Picture a patch of protein surface that is greasy and heavily charged at once. That is the problem posed by our target, the toxin RelE from a bacterium of the Parcubacteria group. RelE toxins stop bacterial growth by cutting messenger RNA on the ribosome. At this site, the target's Ile6, Phe8, Phe28 and Leu31 offer nonpolar surface, while Glu13, Glu17, Glu32 and Glu35 sit close by with negative charge, and Lys21, Arg24 and Lys25 with positive charge. A binder has to cover the grease without leaving a charge stranded or facing its like.

The target reads: MTLWHIEFSEEAENDVESLDKAIRKRVFNTLERLETHFDDMVPMPLGGLWKGFFKLRVGDWRIIHKVRTIENVLMIHYIDRGDKIYKRKK

Our binder is a nanobody, a single antibody domain that makes contact mostly through three loops, CDR1, CDR2 and CDR3. It is numbered straight along the chain, not by an antibody scheme. The starting design, our first baseline, reads: QVQLVESGGGLVQPRGSLRLSCAASGFTDHIFRESWYRQAPGKEREMVSTIFYFSGRTNYSDSVKGRFTISRDNAKNTVYLHMNSLKPEDTAVYYCNALTGGGSPWGQGTQVTVSS

The two are predicted to dock like this:
């Protein structure tokens, strides 16, 4: 079992800060599950301009992340509503 | 913003015990995870232990498993590191870190010295 470690980008930090409390808790529960069960989860890769990134769904919200395999880091890039997330600057 | 203040470091004999504290203040409800790190002279900072804010789940580096215990007192917004069976190689400055929505603040560090 590989030990994975979540980090937040500056943008993801700001996204987390702006979430209401109920959504933030759900996002955090999903992120903890990602960190602890990453090897067991089915990846959802993105294509096009987002090639190399992955997503998780939390209700109407999406978490965009990238895997840094050498460091065993799961970098959280963005957390936003699904209709807005792909308009963010990569 | 979250501010972190460590305390409880000191000089201790081998096989002794210490309890470090990390008091958090400010807007603490967007903390995802709190962690202890340490840095020995001439070495890079390394993770020691982590606790998740909501679940209370914990993780430990292999070098401290079975000897150190991380815990959280929600009433005091304080994370503890209970260090037992201390060894000279545990000598380091110990730092508290939080991963939060507003940033990833660090405390100032607290020195732990285990006499050889």
């Amino acid at each position: 079992m590989t030990l994975w470690h979540i980090e937040f980008s500056e943008e993801a930090e700001n996204d987390v800060e702006s979430l209401d409390k109920a959504i933030r808790k759900r996002v955090f529960n999903t992120l903890e599950r990602l960190e602890t069960h990453f090897d067991d989860m089915v990846p959802m890769p993105l294509g096009g301009l987002w090639k190399g990134f992955f997503k998780l769904r939390v209700g109407d919200w999406r978490i965009i992340h990238k895997v840094r395999t050498i460091e065993n880091v799961l970098m959280i890039h963005y957390i936003d509503r699904g209709d807005k997330i792909y308009k963010r600057k990569k | 913003q979250v501010q972190l203040v460590e305390s409880g470091g000191g000089l201790v004999q081998p096989r002794g015990s210490l309890r470090l504290s990390c008091a958090a203040s400010g807007f603490t409800d967007h903390i995802f995870r709190e962690s202890w790190y340490r840095q020995a002279p001439g070495k890079e900072r390394e993770m020691v232990s982590t606790i998740f804010y909501f679940s209370g789940r914990t993780n430990y580096s292999d070098s401290v498993k079975g000897r150190f215990t991380i815990s959280r007192d929600n009433a005091k917004n304080t994370v503890y590191l209970h260090m037992n069976s201390l060894k000279p190689e545990d000598t380091a400055v110990y730092y508290c870190n939080a991963l939060t929505g507003g940033g990833s603040p660090w405390g100032q560090g607290t020195q732990v010295t285990v006499s050889s």

Both the structures and the outcomes in this talk are a prediction model's expectations, not measurements, and real binding may differ.

In the starting model, the binder's Phe32 in CDR1 covered much of the greasy patch, its neighbor Arg33 paired with the target's Glu35, and Leu99 in CDR3 rested on Ile6 and Phe8. CDR2 lay along the target's Lys25, Phe28, Glu32 and Thr36.

### Round 1: F54V

This CDR2 swap left predicted binding about where it was, so the baseline stood. The binder's Phe54 had rested on the target's Lys25 and Phe28; Val54 kept only Phe28. The smaller side chain was still nonpolar, which may be why so little changed.

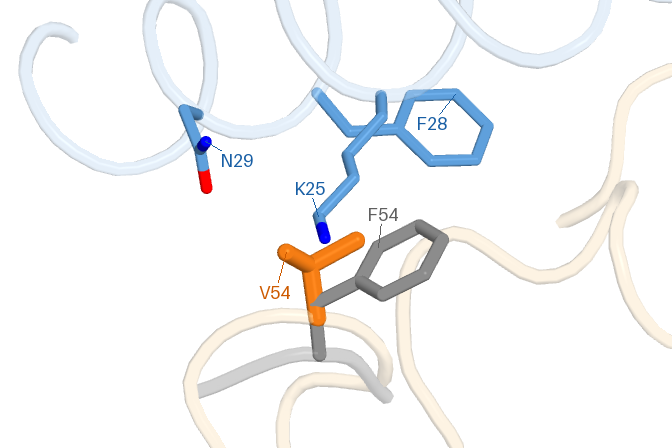
F54V in close-up, with the old side chain in gray, the new one in orange and the target's Lys25, Phe28 and Asn29 in blue. Here and below, any dashes link polar atoms that lie close in one sampled model; the text follows the consensus of the predictions, so the two can differ.

### Round 2: F54R

With arginine at the same position, the design was a far poorer predicted binder, and the baseline stayed. The model found no dependable placement for this variant, so there are no new contacts to read. A likely reason is charge: Arg54 would bring a positive group to a spot shared by Phe28, which is nonpolar, and Lys25, which is positive already.

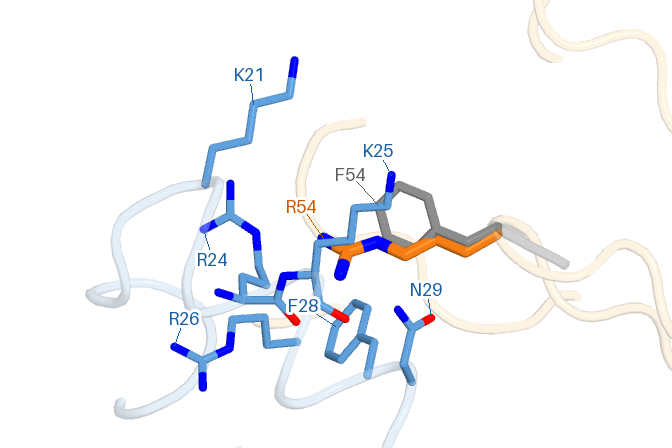
F54R laid onto the earlier design's pose, near the target's Lys21, Arg24, Lys25, Arg26, Phe28 and Asn29.

### Round 3: G101S + G103Q

This pair in CDR3 was computed to be strongly unfavorable and was not kept. Gly101 had only grazed the target's helix around Glu13 to Glu17, and Ser101 made fuller contact with Val16 and Glu17. Gln103 still just brushed Glu13, and the binder's His30 picked up an H-bond to Arg24. On paper that is a gain, so the contacts don't explain the loss, nor can we say which swap caused it.

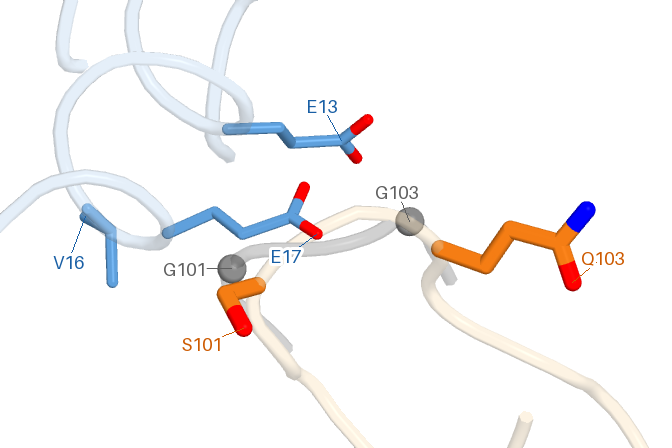
G101S and G103Q beside the target's Glu13, Val16 and Glu17.

### Round 4: H30Y + G101K + S104R

Three swaps together made no real difference to predicted binding, and the baseline held. Tyr30 in CDR1 left Arg24 for the target's Phe8, Val16 and Phe28. In CDR3, Lys101 formed a salt bridge with Glu17, and Arg104 formed one with Glu7. Elsewhere, Phe54 lost its contact with Lys25. Two new salt bridges without a net gain is a puzzle these contacts leave open.

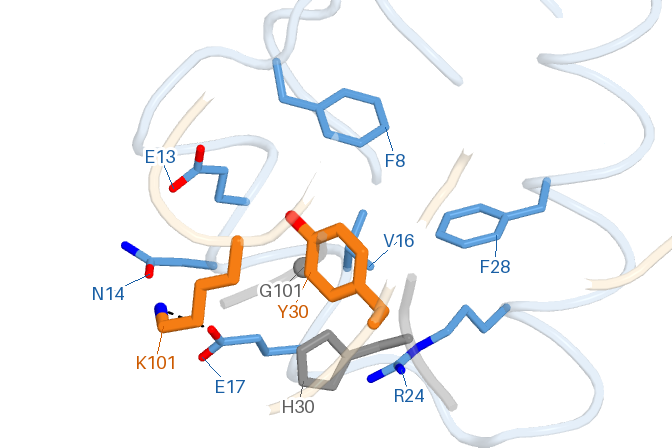
H30Y and G101K near the target's Phe8, Glu13, Asn14, Val16, Glu17, Arg24 and Phe28.

### Round 5: F54V + T100S + G102R

This combination was predicted to boost binding by a wide margin, and it became the new baseline. Val54 rested on Lys25 and Phe28, just as Phe54 had, and Ser100 grazed the same residues as Thr100. The new contact came from CDR3: where Gly102 had hardly met the target, Arg102 lay against Glu17 and formed a salt bridge with it. Since F54V alone had changed little, the opposite charges at Arg102 and Glu17 are the likeliest source of the gain, though no round had yet isolated them.

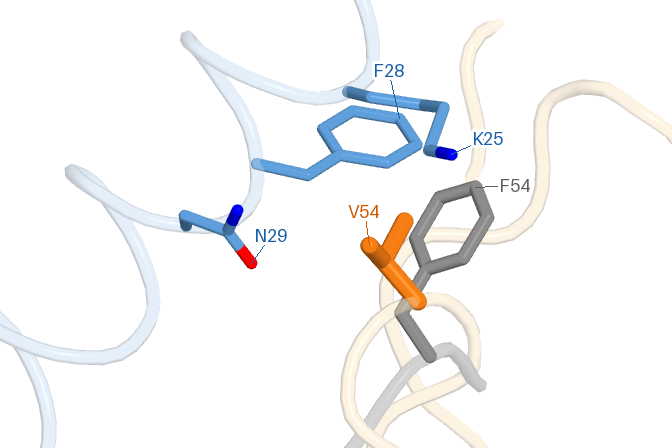
F54V on the new design, with the target's Lys25, Phe28 and Asn29.

### Round 6: R57H

Here the swap was computed to be favorable, and it was carried forward. In the baseline, the binder's Arg57, in CDR2, had only grazed the target's Glu32. His57 packed against that glutamate and made an H-bond to it. Histidine's flat, polar ring can do both jobs, which probably helped.

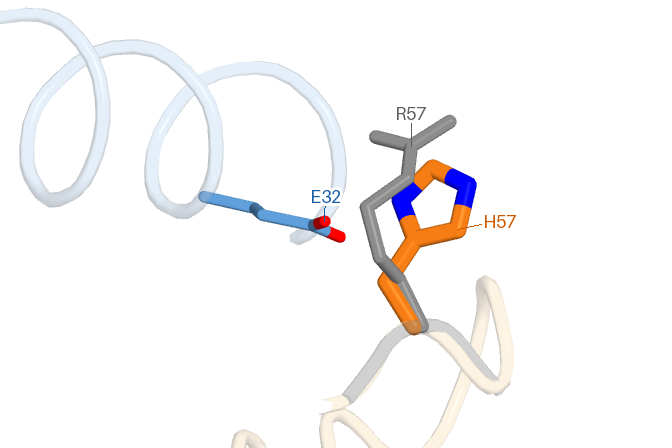
R57H facing the target's Glu32.

### Round 7: V54I + S55A

These neighboring CDR2 swaps gave a poorer predicted binder, and the baseline stayed. Ile54 rested on the same Lys25 and Phe28 as Val54. The visible change was at position 55: the H-bond from Ser55 to Glu32 gave way to one from the backbone of Ala55. Losing a polar side chain beside a glutamate may have hurt, but the two swaps were never separated.

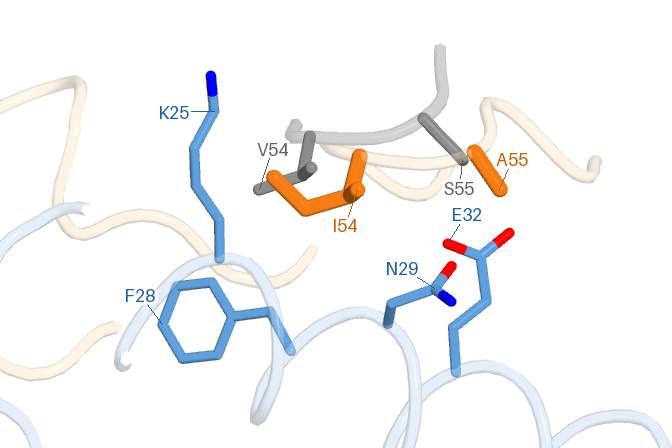
V54I and S55A with the target's Lys25, Phe28, Asn29 and Glu32.

### Round 8: R33I

Replacing this CDR1 arginine was predicted to diminish binding severely, and the swap was dropped. Arg33 had held a salt bridge with the target's Glu35 and an H-bond to the backbone of Ile6. Ile33 merely brushed Glu35. An uncharged, nonpolar side chain can't replace either interaction, which probably left the glutamate without its partner. A new salt bridge between the binder's Asp29 and Arg24 didn't make up for it.

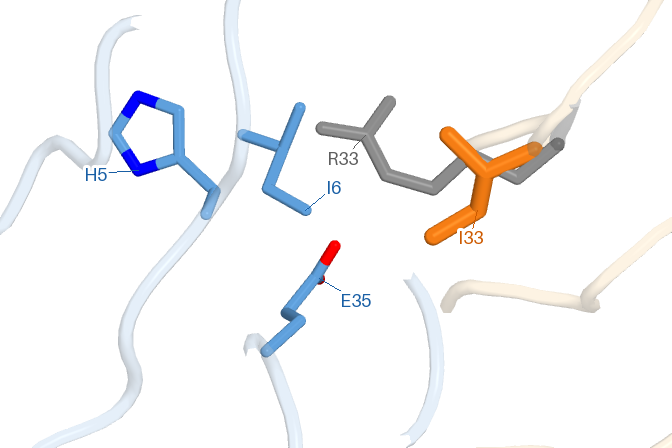
R33I near the target's His5, Ile6 and Glu35.

### Round 9: F32M + N59T

Predicted binding barely moved, and the baseline stood. Phe32, in the middle of CDR1, had touched Ile6, Phe8, Phe28, Leu31 and Glu32; Met32 kept just Phe28 and Leu31. In CDR2, Thr59 lost the light touch Asn59 had on Thr36. Methionine is also nonpolar, so it may have covered enough of the patch to hold the level.

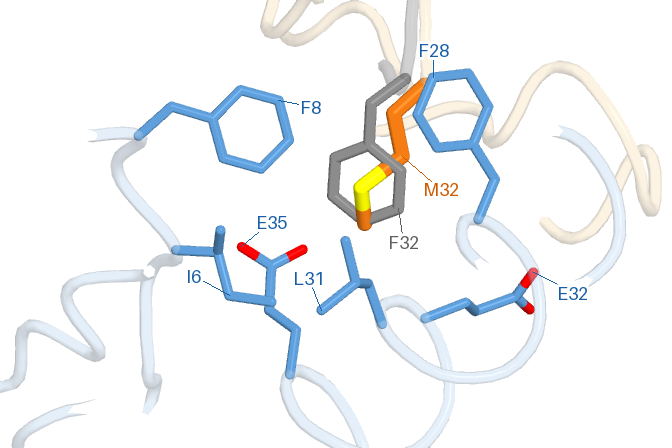
F32M over the target's Ile6, Phe8, Phe28, Leu31, Glu32 and Glu35.

### Round 10: F32Y

Tyrosine at position 32 also came out level with the baseline, which was kept. Tyr32 still packed on Phe28, Leu31 and Glu32 but gave up Ile6 and Phe8. In return, it made H-bonds to the backbone of Leu31 and Glu32 and to Glu35. The ring stayed aromatic and gained a polar group, so new H-bonds may simply have offset lost packing.

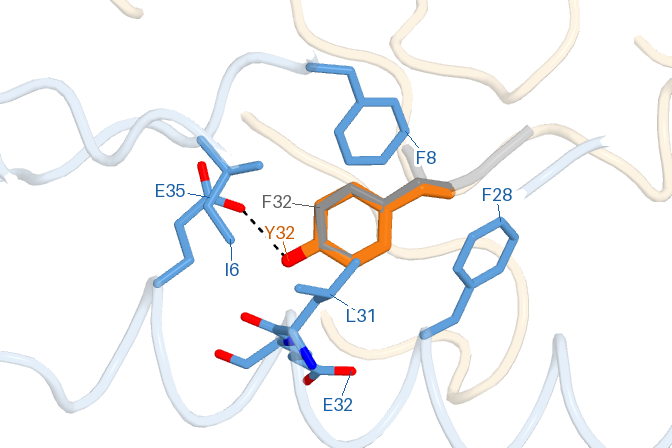
F32Y with the target's Ile6, Phe8, Phe28, Leu31, Glu32 and Glu35.

### Round 11: H30F + G101N

This pair, one swap in CDR1 and one in CDR3, was computed to be unfavorable, and the baseline remained. His30 had packed on Glu17 and Arg24 and made an H-bond to the backbone of Glu17; Phe30 kept only Arg24. Asn101 gained contact with Glu13 and Val16, yet Arg102 no longer packed on Glu17. That disturbance beside a charged pair may have mattered, but the pair of swaps can't be untangled.

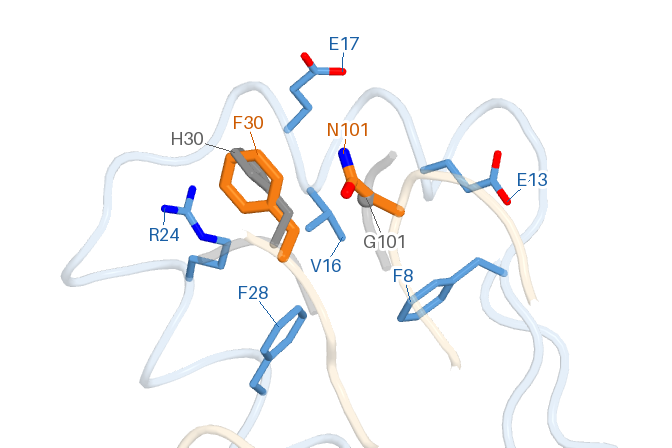
H30F and G101N around the target's Phe8, Glu13, Val16, Glu17, Arg24 and Phe28.

### Round 12: D29Q

Swapping this CDR1 aspartate had next to no effect on predicted binding, so the baseline didn't change. The backbone of Asp29 had made an H-bond to the target's Arg24, and Gln29 only grazed that arginine. His30 also lost its H-bond to the backbone of Glu17. Neither contact seems to have carried much weight.

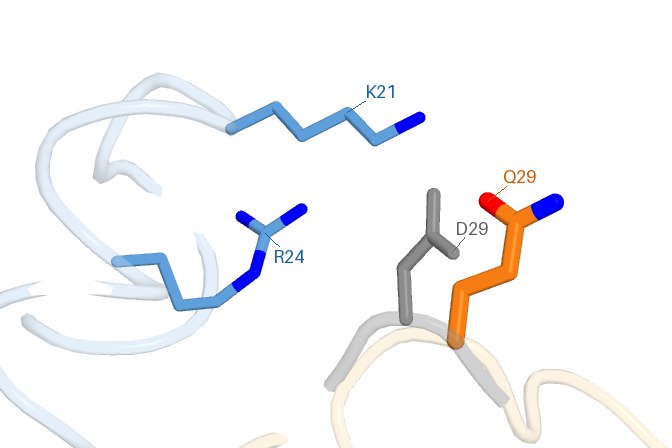
D29Q beside the target's Lys21 and Arg24.

### Round 13: H57K

Lysine in place of the CDR2 histidine made predicted binding weaker, and His57 was retained. The H-bond and the packing on Glu32 both disappeared, leaving Lys57 brushing Glu32 and the target's His37. You might expect a positive charge to do well beside a glutamate. But lysine has no ring to lay against it, and Arg57 had made little of the same spot.

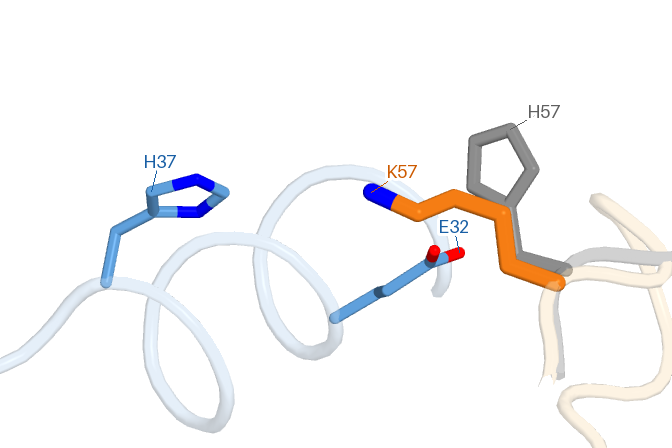
H57K near the target's Glu32 and His37.

### Round 14: L99M

This swap in CDR3 yielded a poorer predicted binder, and the baseline stood. Met99 touched the same three target residues as Leu99, namely Ile6, Glu7 and Phe8, and Asp29 even gained a salt bridge with Arg24. The contact list doesn't account for the drop.

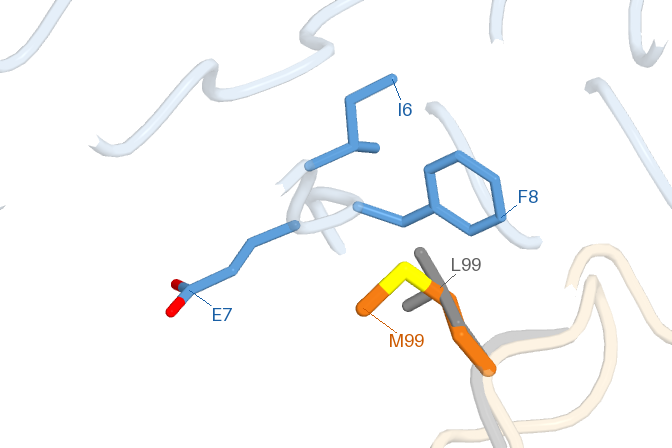
L99M against the target's Ile6, Glu7 and Phe8.

### Round 15: L99I + G101K

Two CDR3 swaps together made predicted binding much weaker, and neither was kept. Ile99 held on to Ile6 and Phe8 but lost Glu7. Lys101 packed on Val16 and Glu17, and its positive charge ended up close to the target's Arg24. Repulsion between like charges may have contributed, but the share due to each swap is unknown.

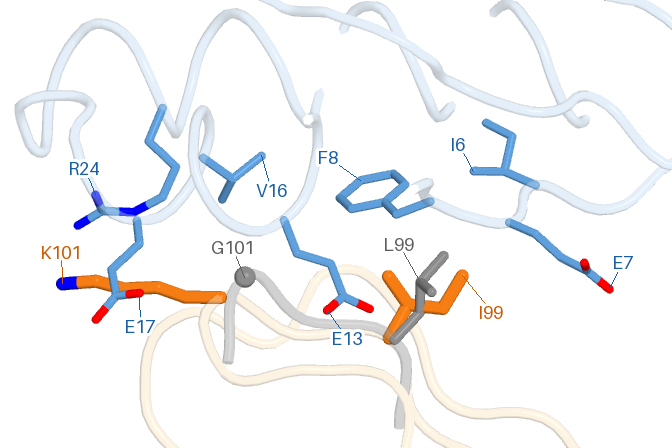
L99I and G101K with the target's Ile6, Glu7, Phe8, Glu13, Val16, Glu17 and Arg24.

### Round 16: R102N

Taking the CDR3 arginine away was predicted to diminish binding, so Arg102 stayed in the baseline. Its salt bridge with Glu17 was gone, and Asn102 just grazed that residue. Asparagine is polar but uncharged, so it could not replace the charge pairing, the likeliest reason for the loss.

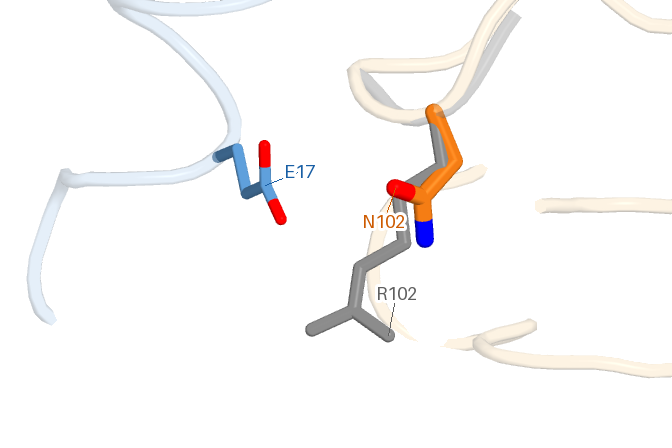
R102N facing the target's Glu17.

### Round 17: R102Q

Glutamine at the same position was computed to be more unfavorable still, a large drop, and the baseline was unchanged. Again the salt bridge disappeared and only a light touch on Glu17 remained. Nearby, His30 let go of Glu17, and Arg33 no longer packed on Glu35. Missing charge fits both neutral variants, but it doesn't explain why glutamine fared worse than asparagine.

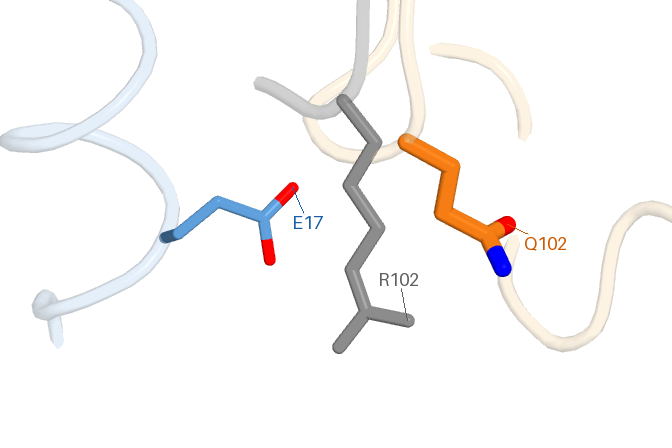
R102Q facing the target's Glu17.

### Round 18: H30G

Removing the side chain at position 30 scarcely altered predicted binding, and the baseline was kept. Gly30 retained only light touches on Arg24 and Phe28, where His30 had packed on Glu17 and Arg24 and made an H-bond to the backbone of Glu17. Those histidine contacts, it seems, had been adding little.

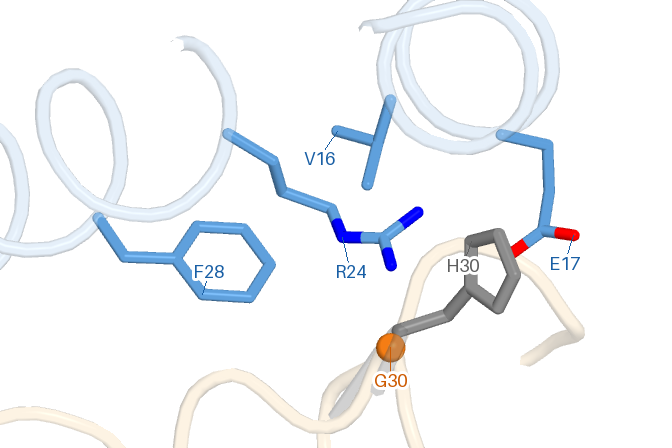
H30G near the target's Val16, Glu17, Arg24 and Phe28.

### Round 19: H30L + F32Y

This CDR1 pair was a better predicted binder and became the new baseline. Leu30 packed on Glu17 and Arg24 as His30 had, but without the H-bond. Tyr32 made the same H-bonds as in its solo round, to the backbone of Leu31 and Glu32 and to Glu35, and this time it also kept its contact with Phe8. Because F32Y alone had been neutral, the gain came from Leu30 or from the two together; leucine was never tried by itself.

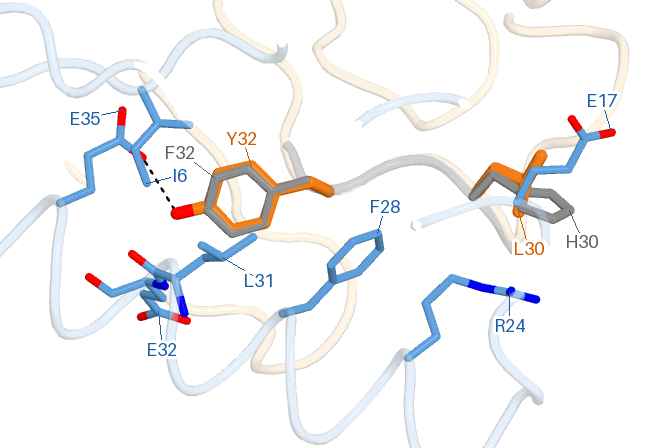
H30L and F32Y with the target's Ile6, Glu17, Arg24, Phe28, Leu31, Glu32 and Glu35.

### What this target wants

The last baseline is the best design overall, predicted to bind far more strongly than the start. It carries H30L, F32Y, F54V, R57H, T100S and G102R: QVQLVESGGGLVQPRGSLRLSCAASGFTDLIYRESWYRQAPGKEREMVSTIFYVSGHTNYSDSVKGRFTISRDNAKNTVYLHMNSLKPEDTAVYYCNALSGRGSPWGQGTQVTVSS

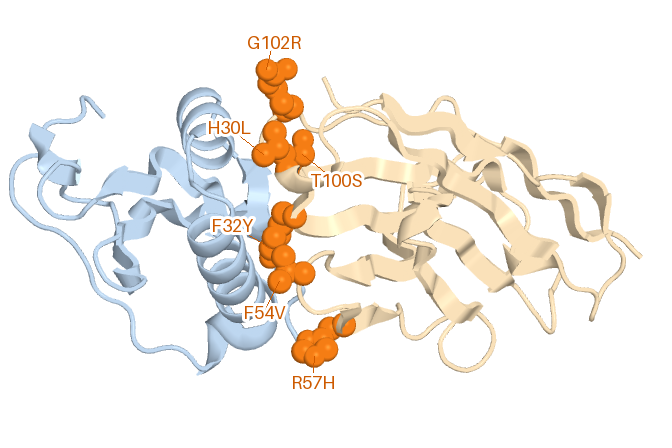
The whole final complex, target in pale blue and binder in pale orange, with the side chains that differ from the start as orange spheres.

What the predictions favor most clearly is positive charge matched to the target's glutamates at two places. Arg33 belongs opposite Glu35, and Arg102 opposite Glu17; every neutral replacement tried at either one lowered predicted binding. Charge alone isn't enough, though. Against Glu32, position 57 favors histidine over both arginine and lysine.

The greasy contacts call for nonpolar side chains. At position 54, valine and phenylalanine performed alike, while arginine, next to Lys25, was strongly disfavored. Leucine is the safest choice at position 99: methionine was worse, and isoleucine was tried only alongside another swap. Position 32 is forgiving, and tyrosine there can add H-bonds while still covering the patch.

Some advice has to stay tentative. Leucine at position 30 looks good beside Tyr32, though even glycine was tolerated there before. Ser55 is probably worth keeping. Gly101 is best left alone, since no swap there came with a gain, but each was tested in company. Position 29 tolerated the loss of its charge.

So the predictions favor giving Glu17 and Glu35 an arginine each, giving Glu32 a histidine, and keeping the surface around Phe8 and Phe28 covered. They advise against placing positive charge near Lys25, and give some reason for caution near Arg24.